The starting design is a 94-residue minibinder modelled against the E6 protein of human papillomavirus 19.

Target sequence: MANAQATEEEIEIVEEGTTAPQVTEPPLPATIAGLAALLEIPLDDCLVPCNFCGKFLSHLEACEFDDKRLSLIWKGHLVYACCRWCCTATATFEFNEFYEHTVTGREIEFVTGKSVFDIDVRCQNCMRYLDSIEKLDICGRRLPFHKVRDSWKGICRLCKHFYNDW

Starting binder sequence: MTLAEELLEMGKEGYIPLESREEMRRIVRSIYRDVRRMREEEGKNVVLNQLPLRDPEGRDYLLAAVIPAEESGAVLGPVPEVASEEDLRKLLGQ

Folding the sequences together gives this model.
Amino acid sequence: MANAQATEEEIEIVEEGTTAPQVTEPPLPATIAGLAALLEIPLDDCLVPCNFCGKFLSHLEACEFDDKRLSLIWKGHLVYACCRWCCTATATFEFNEFYEHTVTGREIEFVTGKSVFDIDVRCQNCMRYLDSIEKLDICGRRLPFHKVRDSWKGICRLCKHFYNDW
Amino acid sequence: MTLAEELLEMGKEGYIPLESREEMRRIVRSIYRDVRRMREEEGKNVVLNQLPLRDPEGRDYLLAAVIPAEESGAVLGPVPEVASEEDLRKLLGQ
Repeated sequence: MANAQATEEEIEIVEEGTTAPQVTEPPLPATIAGLAALLEIPLDDCLVPCNFCGKFLSHLEACEFDDKRLSLIWKGHLVYACCRWCCTATATFEFNEFYEHTVTGREIEFVTGKSVFDIDVRCQNCMRYLDSIEKLDICGRRLPFHKVRDSWKGICRLCKHFYNDW
Repeated sequence: MTLAEELLEMGKEGYIPLESREEMRRIVRSIYRDVRRMREEEGKNVVLNQLPLRDPEGRDYLLAAVIPAEESGAVLGPVPEVASEEDLRKLLGQ
């Protein structure tokens, strides 16, 4: 019972709709690091729940979320991310629901009319964007690129260890 | 009663006037700690939002909400059963 008195006795919470301040619409960060910076706390202290399972992301999961260039989901002023497990499940769901066809190696350049360096490719397992070295490795080994709705998929260097042929 | 508990009783967004960045950090961390306790020790399935705001006169506030998860818009289920194309597009920045 010792803690309730210390911090909130002089803090007034103002409700919207009566004496609430007139505020401008806030800029809503797309990254967890951006949210932490906005709150002026270390990323380690920033708690964001997963949209699917409701668990707060761990510090490592928050770093991974931002490294994957995934975007925070804002529902009004409530914010959600995606934990590692649900991210893998989401990637699998997307692949299974929207898979269209497969090309191998440099065929991706012919079918798109673009250099492989200008084609964004995400990992089909974890959603990381593949870097140029990973894309060149897929091309040189004539491994698959999969077309999934509006995106191209391959397997990143971190996930290839889960696949026998990589 | 803690600030997080007051927010939960309100059931809507509250605005906390701020006098300094140090005060903001202290309040933000206090609310996060209390929400973690609510979820892990008291079994309350709540979600949290905290967002700094500024009014046209340059005064700073912390917008904060502690809301039961069922009222928050969270999906709260396994992806194959609850996935929506809208949330997927948002997650992928599309």

The binder's first helix and first strand hold the target's acidic N-terminal stretch around I11 to E16. Its second helix lies across target L39 to F56, and its second strand meets target V23, L28 and H77. A long binder loop then passes target F52, leading to a third helix that rests against target F65, L70 and I73. All structures and outcomes here come from computation, and none has been measured. Every substitution is in the binder, and each variant is built on and compared with the running best, initially the starting design.

Problem 1. What does L53V, in the second strand, do?

Solution. It is predicted to be beneficial. Leucine touches target V23, while valine keeps that contact and adds target E25. Valine's beta-branched side chain suits strands, which may help position this segment. L53V is carried forward.

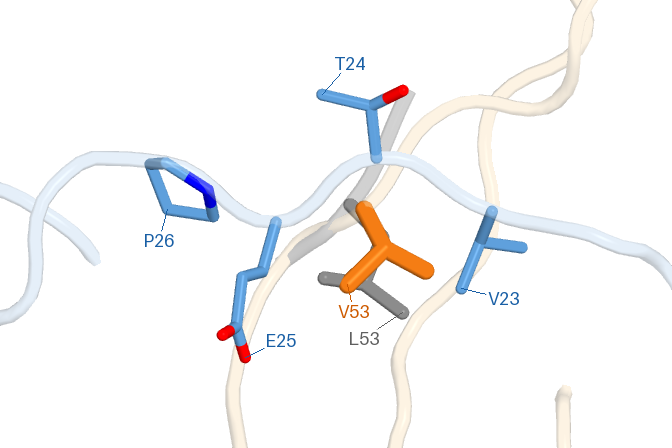
L53V beside target V23, T24, E25 and P26, with the old side chain gray, the new one orange and target residues blue. The close-ups each come from a single predicted structure, whose polar contacts are dashed; the text counts only contacts that most of the models share.

Problem 2. How does E6R in the first helix fare together with A69M in the long loop?

Solution. The calculation favors the pair, and both join the running best. Arginine retains glutamate's contact with target I13 and adds hydrogen bonds to the backbone of target E8, E9 and I11. Methionine reaches target G54, where alanine had no stable partner. A positive charge plausibly suits the acidic stretch, but this variant cannot apportion the credit.

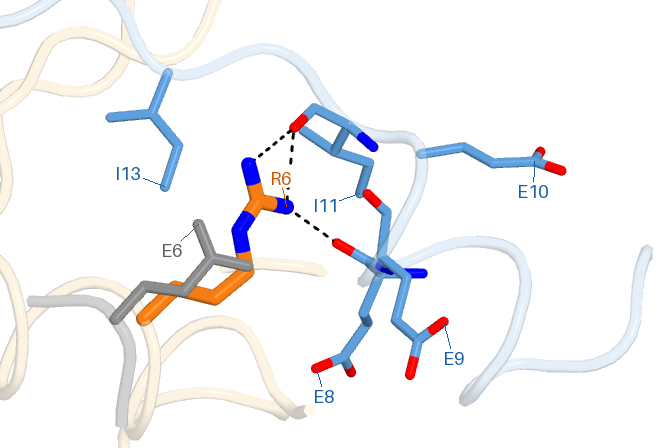
E6R with target E8, E9, E10, I11 and I13.

Problem 3. What follows from M69F in the long loop?

Solution. The change is predicted to be neutral, so methionine stays. Phenylalanine gives up the contact with target G54 and finds no lasting replacement, suggesting that this contact is dispensable.

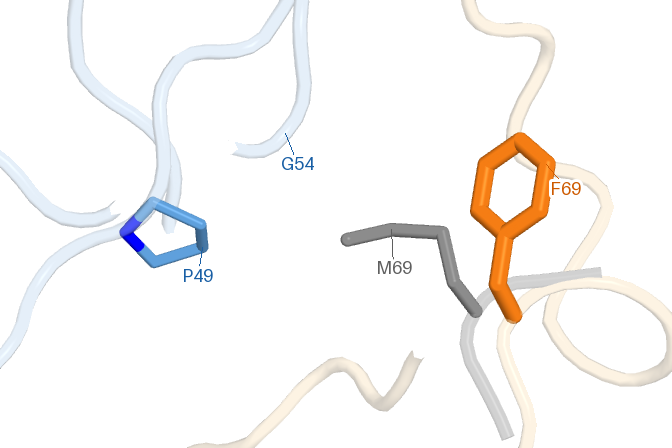
M69F near target P49 and G54.

Problem 4. What is the effect of M10L in the first helix plus V75A in the long loop?

Solution. They are predicted to be tolerated, without gain, and are not kept. Leucine still meets target E15 but loses target I13. Where valine only grazed target N51, alanine hydrogen-bonds to it through the backbone and touches target F52. Loss and gain may offset each other.

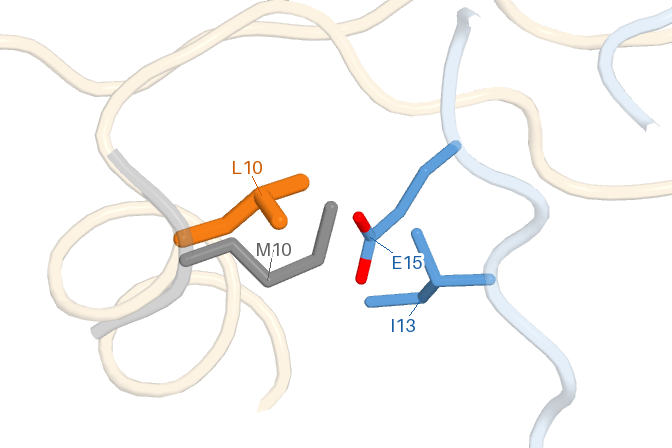
M10L alongside target I13 and E15.

Problem 5. Does T2S, near the binder's N-terminus, matter?

Solution. The predicted effect is negligible, and the running best stands. Both residues merely brush target E8, so threonine's extra methyl group probably contributes little.

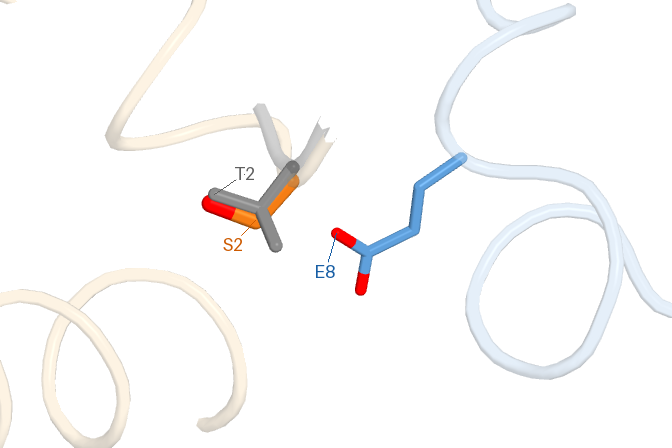
T2S next to target E8.

Problem 6. How does the second helix respond to M24W and Y32W?

Solution. The pair is predicted to impair binding and is dropped. W24 trades methionine's packing against target L39 and E40 for a hydrogen bond to the L39 backbone. W32 keeps tyrosine's contacts with target L39, I41, C46 and L47 and adds D45. Nearby, binder R25 loses its salt bridge to target E40. The bulky rings may displace the helix, though neither can be blamed alone.

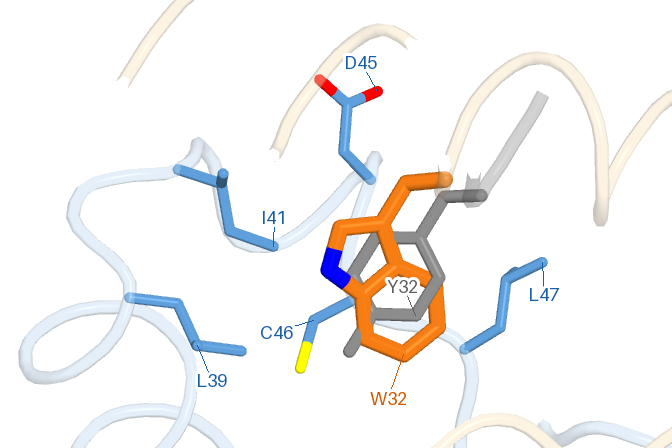
Y32W among target L39, I41, D45, C46 and L47.

Problem 7. What comes of L51I in the second strand with S72G in the long loop?

Solution. The calculation shows no clear preference, and neither is retained. Isoleucine keeps target H77 but exchanges target L28 and W74 for P26. Glycine makes a backbone hydrogen bond to target Y80, which serine scarcely reached. The contacts seem rearranged to little net effect.

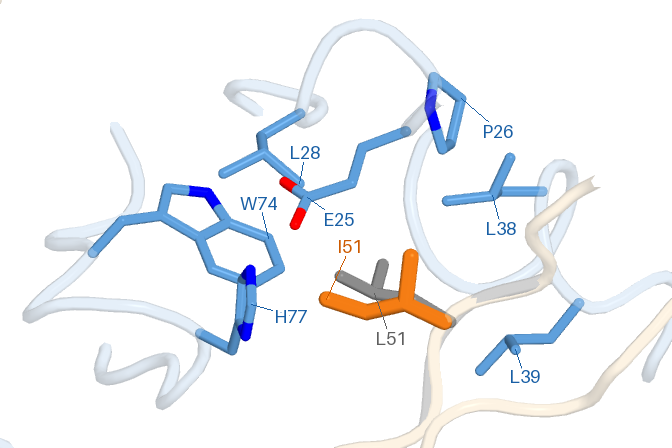
L51I with target P26, L28, W74 and H77 among its neighbors.

Problem 8. How do R21H in the second helix and D55F in the second strand perform?

Solution. Together they are predicted to be neutral, leaving the running best unchanged. Histidine replaces arginine's salt bridge to target E40 with a hydrogen bond and packing. Phenylalanine rests on target P21 and V23, which aspartate only skimmed. Added nonpolar contact could be balancing the lost charge pair.

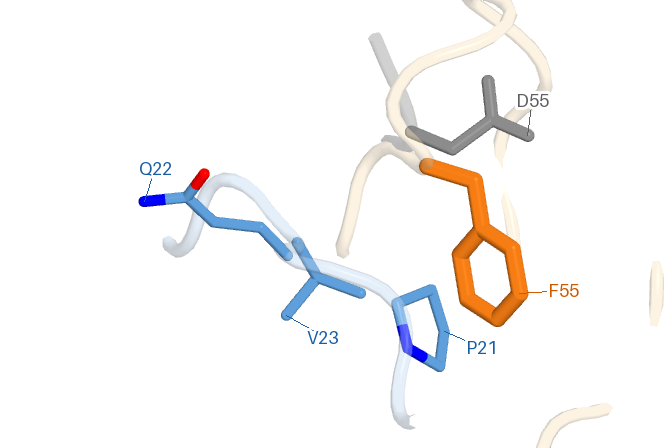
D55F beside target P21, Q22 and V23.

Problem 9. What happens when R6E restores glutamate to the first helix?

Solution. The reversal is predicted to be tolerated but brings no advantage, so R6 stays. The hydrogen bonds to the backbone of target E8, E9 and I11 disappear, while contact with target I13 persists. Those bonds therefore appear inessential. This hints that A69M mattered more in the earlier pair, although phenylalanine serves about equally well there.

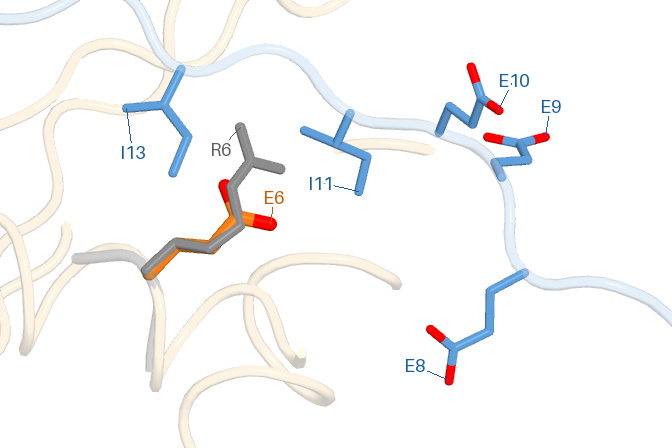
R6E with target E8, E9, E10, I11 and I13.

Problem 10. What results from L3T in the first helix and D34K in the second?

Solution. The predicted effect is negative, and both are discarded. Leucine lies against target E8, I11 and I13, which threonine hardly reaches, and neighboring binder residues also lose hydrogen bonds. Lysine removes aspartate's like-charge approach to target E8 but finds no stable partner. Lost hydrophobic packing at position 3 is the likelier cause, though it is not isolated.

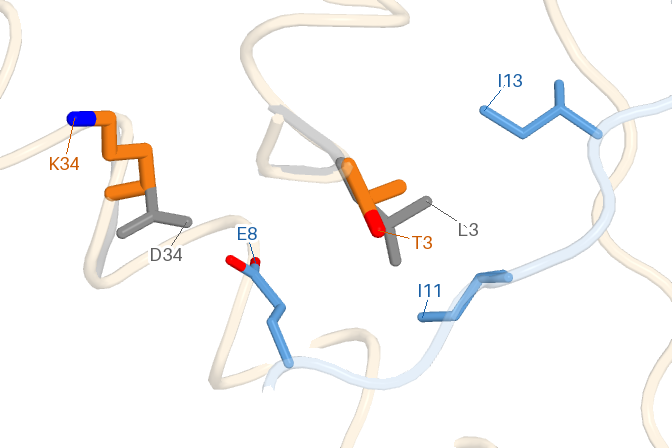
L3T and D34K with target E8, I11 and I13.

Problem 11. How does V35F in the second helix fare with D55L in the second strand?

Solution. This variant is predicted to be strongly deleterious and is set aside. Phenylalanine, like valine, contacts target F56, and leucine settles on target P21, which aspartate only grazed. Elsewhere, binder K12 loses its salt bridge to target E15. These contacts do not readily explain so large a loss. Because position 55 accepted phenylalanine in another pair, crowding at position 35 is a reasonable but unproven suspect.

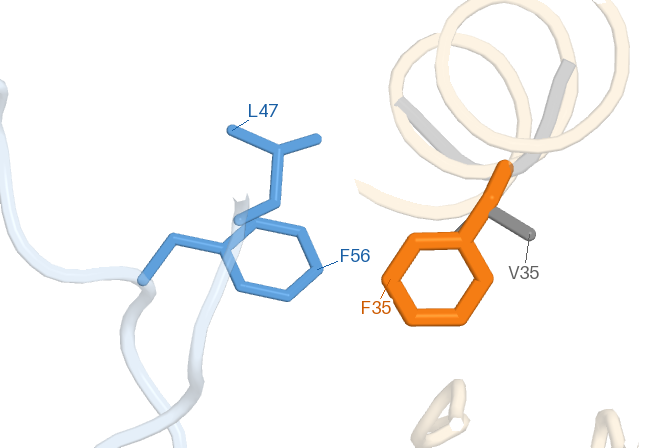
V35F near target L47 and F56.

Problem 12. What do Y15I in the first strand and L76I in the long loop do?

Solution. Predicted binding hardly changes, and neither is adopted. I15 loses tyrosine's contacts with target E16, A20 and V23 but keeps V14 and P21, including the backbone hydrogen bond to V14. Binder position 76 shifts from target C53 and G54 to F52 and C53. Backbone pairing may matter more than the ring at position 15.

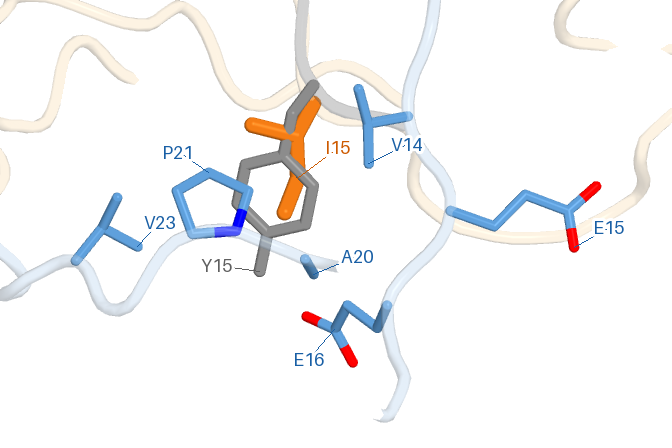
Y15I with target V14, E15, E16, A20, P21 and V23.

Problem 13. What is the outcome of R39N in the second helix with L76Q in the long loop?

Solution. The pair is predicted to be neutral, so the running best holds. Asparagine keeps contact with target F56 but lacks arginine's hydrogen bond to the target G54 backbone. Glutamine gives up leucine's packing against target C53 and G54 and just brushes F52. These interactions may be minor, or offset by new hydrogen bonds from binder K12 and Y15 to target E16.

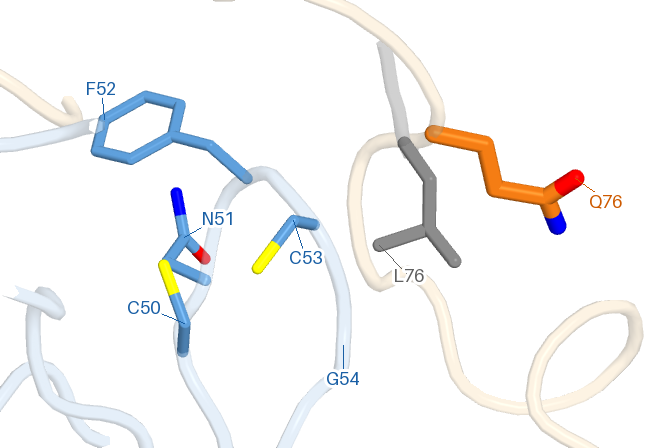
L76Q beside the target segment from C50 to G54.

Problem 14. How does V28A, in the second helix, compare?

Solution. It is predicted to be advantageous and enters the running best. Valine presses against target L39 and I41, whereas alanine makes only glancing contact. Meanwhile, binder Y32 gains target D45, and binder R36 hydrogen-bonds to the target D44 backbone. The smaller, helix-friendly residue may let the helix seat better. Both new contacts also appeared in the disfavored tryptophan variant, however, so they are not a sufficient explanation.

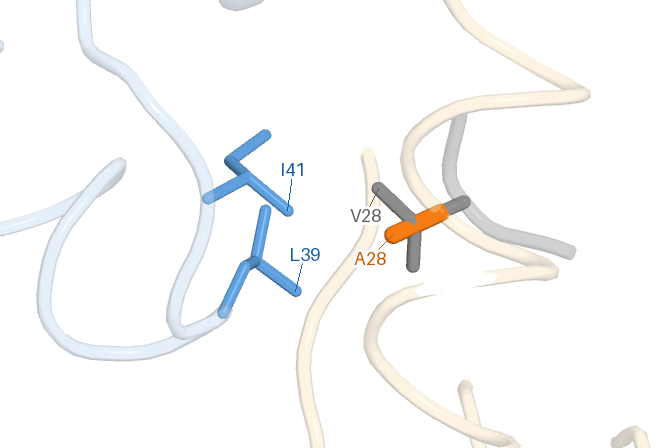
V28A facing target L39 and I41.

Problem 15. What follows from V46I in the second strand and K90R in the third helix?

Solution. The calculation neither favors nor disfavors them, and they are not kept. Isoleucine, like valine, scarcely meets target F56. Arginine retains lysine's contact with target I73 but loses the hydrogen bond to the target W74 backbone. Both preserve side-chain character, which probably limits their effect.

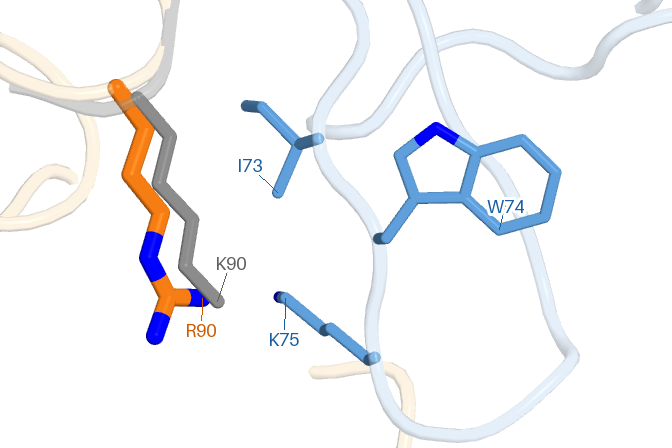
K90R with target I73, W74 and K75.

Problem 16. What does K90R do alone?

Solution. It is predicted to be neutral, and lysine remains. Here arginine keeps both the contact with target I73 and the hydrogen bond to the target W74 backbone. Either long, basic side chain seems adequate.

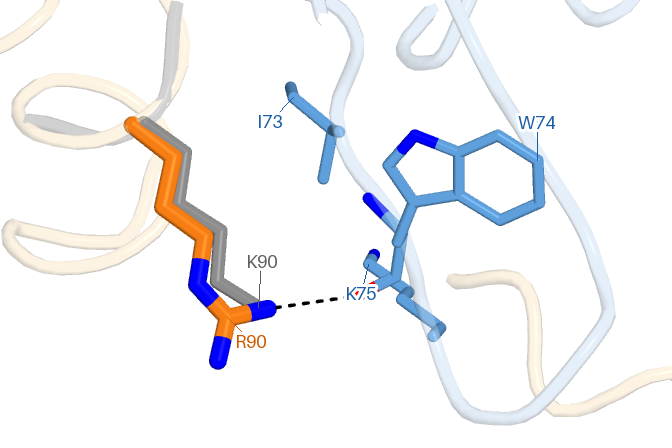
K90R near target I73, W74 and K75.

Problem 17. What is the effect of P56A, in the loop after the second strand?

Solution. It is predicted to be tolerated, with no benefit, and is not carried forward. Proline leans on target Q22, which alanine only just reaches. Binder K12 also loses its salt bridge to target E15, suggesting that this loss alone does not explain the result of V35F with D55L.

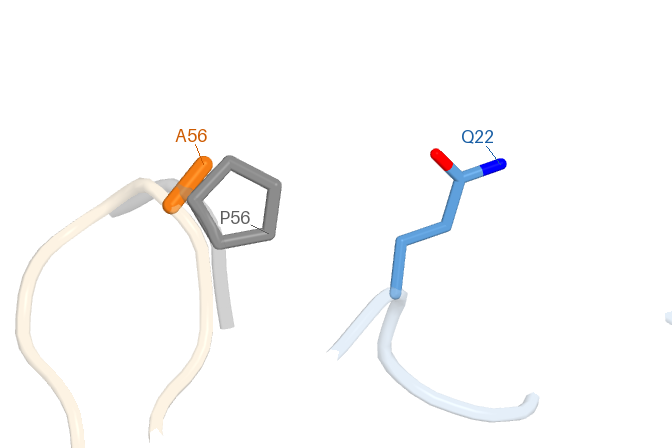
P56A next to target Q22.

The best design overall carries E6R, V28A, L53V and A69M. The calculation strongly favors it over the start and models its interface with confidence.

Final binder sequence: MTLAERLLEMGKEGYIPLESREEMRRIARSIYRDVRRMREEEGKNVVLNQLPVRDPEGRDYLLAAVIPMEESGAVLGPVPEVASEEDLRKLLGQ

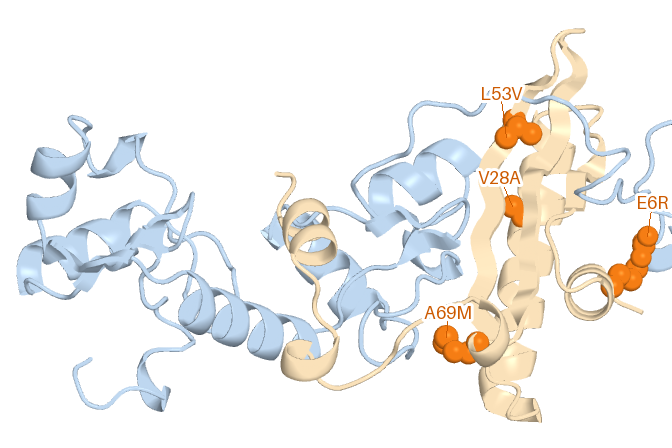
The whole final complex, with the target pale blue, the binder pale orange and side chains that differ from the start as orange spheres.

Against this target, the predictions favor an extended interface of hydrophobic patches bordered by charge pairs. Nonpolar binder L3 and L7 cover target I13, while position 15 pairs its backbone with target V14. In the second helix, binder M24, Y32 and V35 cover target L39, I41, L47 and F56, and arginines meet target E40 and D45. Binder V79 and L91 occupy further nonpolar patches around target F52 and F65, although no variant tests them.

The predictions prefer compact side chains at two binder positions, alanine at 28 and valine at 53. They also favor arginine at 6 together with methionine at 69, though each is individually replaceable. Binder positions 2, 56, 76 and 90 appear permissive. The combinations to avoid are tryptophans at 24 and 32, threonine at 3 with lysine at 34, and above all phenylalanine at 35 with leucine at 55. Taken together, the predictions favor keeping the first helix's hydrophobic contacts and limiting bulk on the binding face of the second.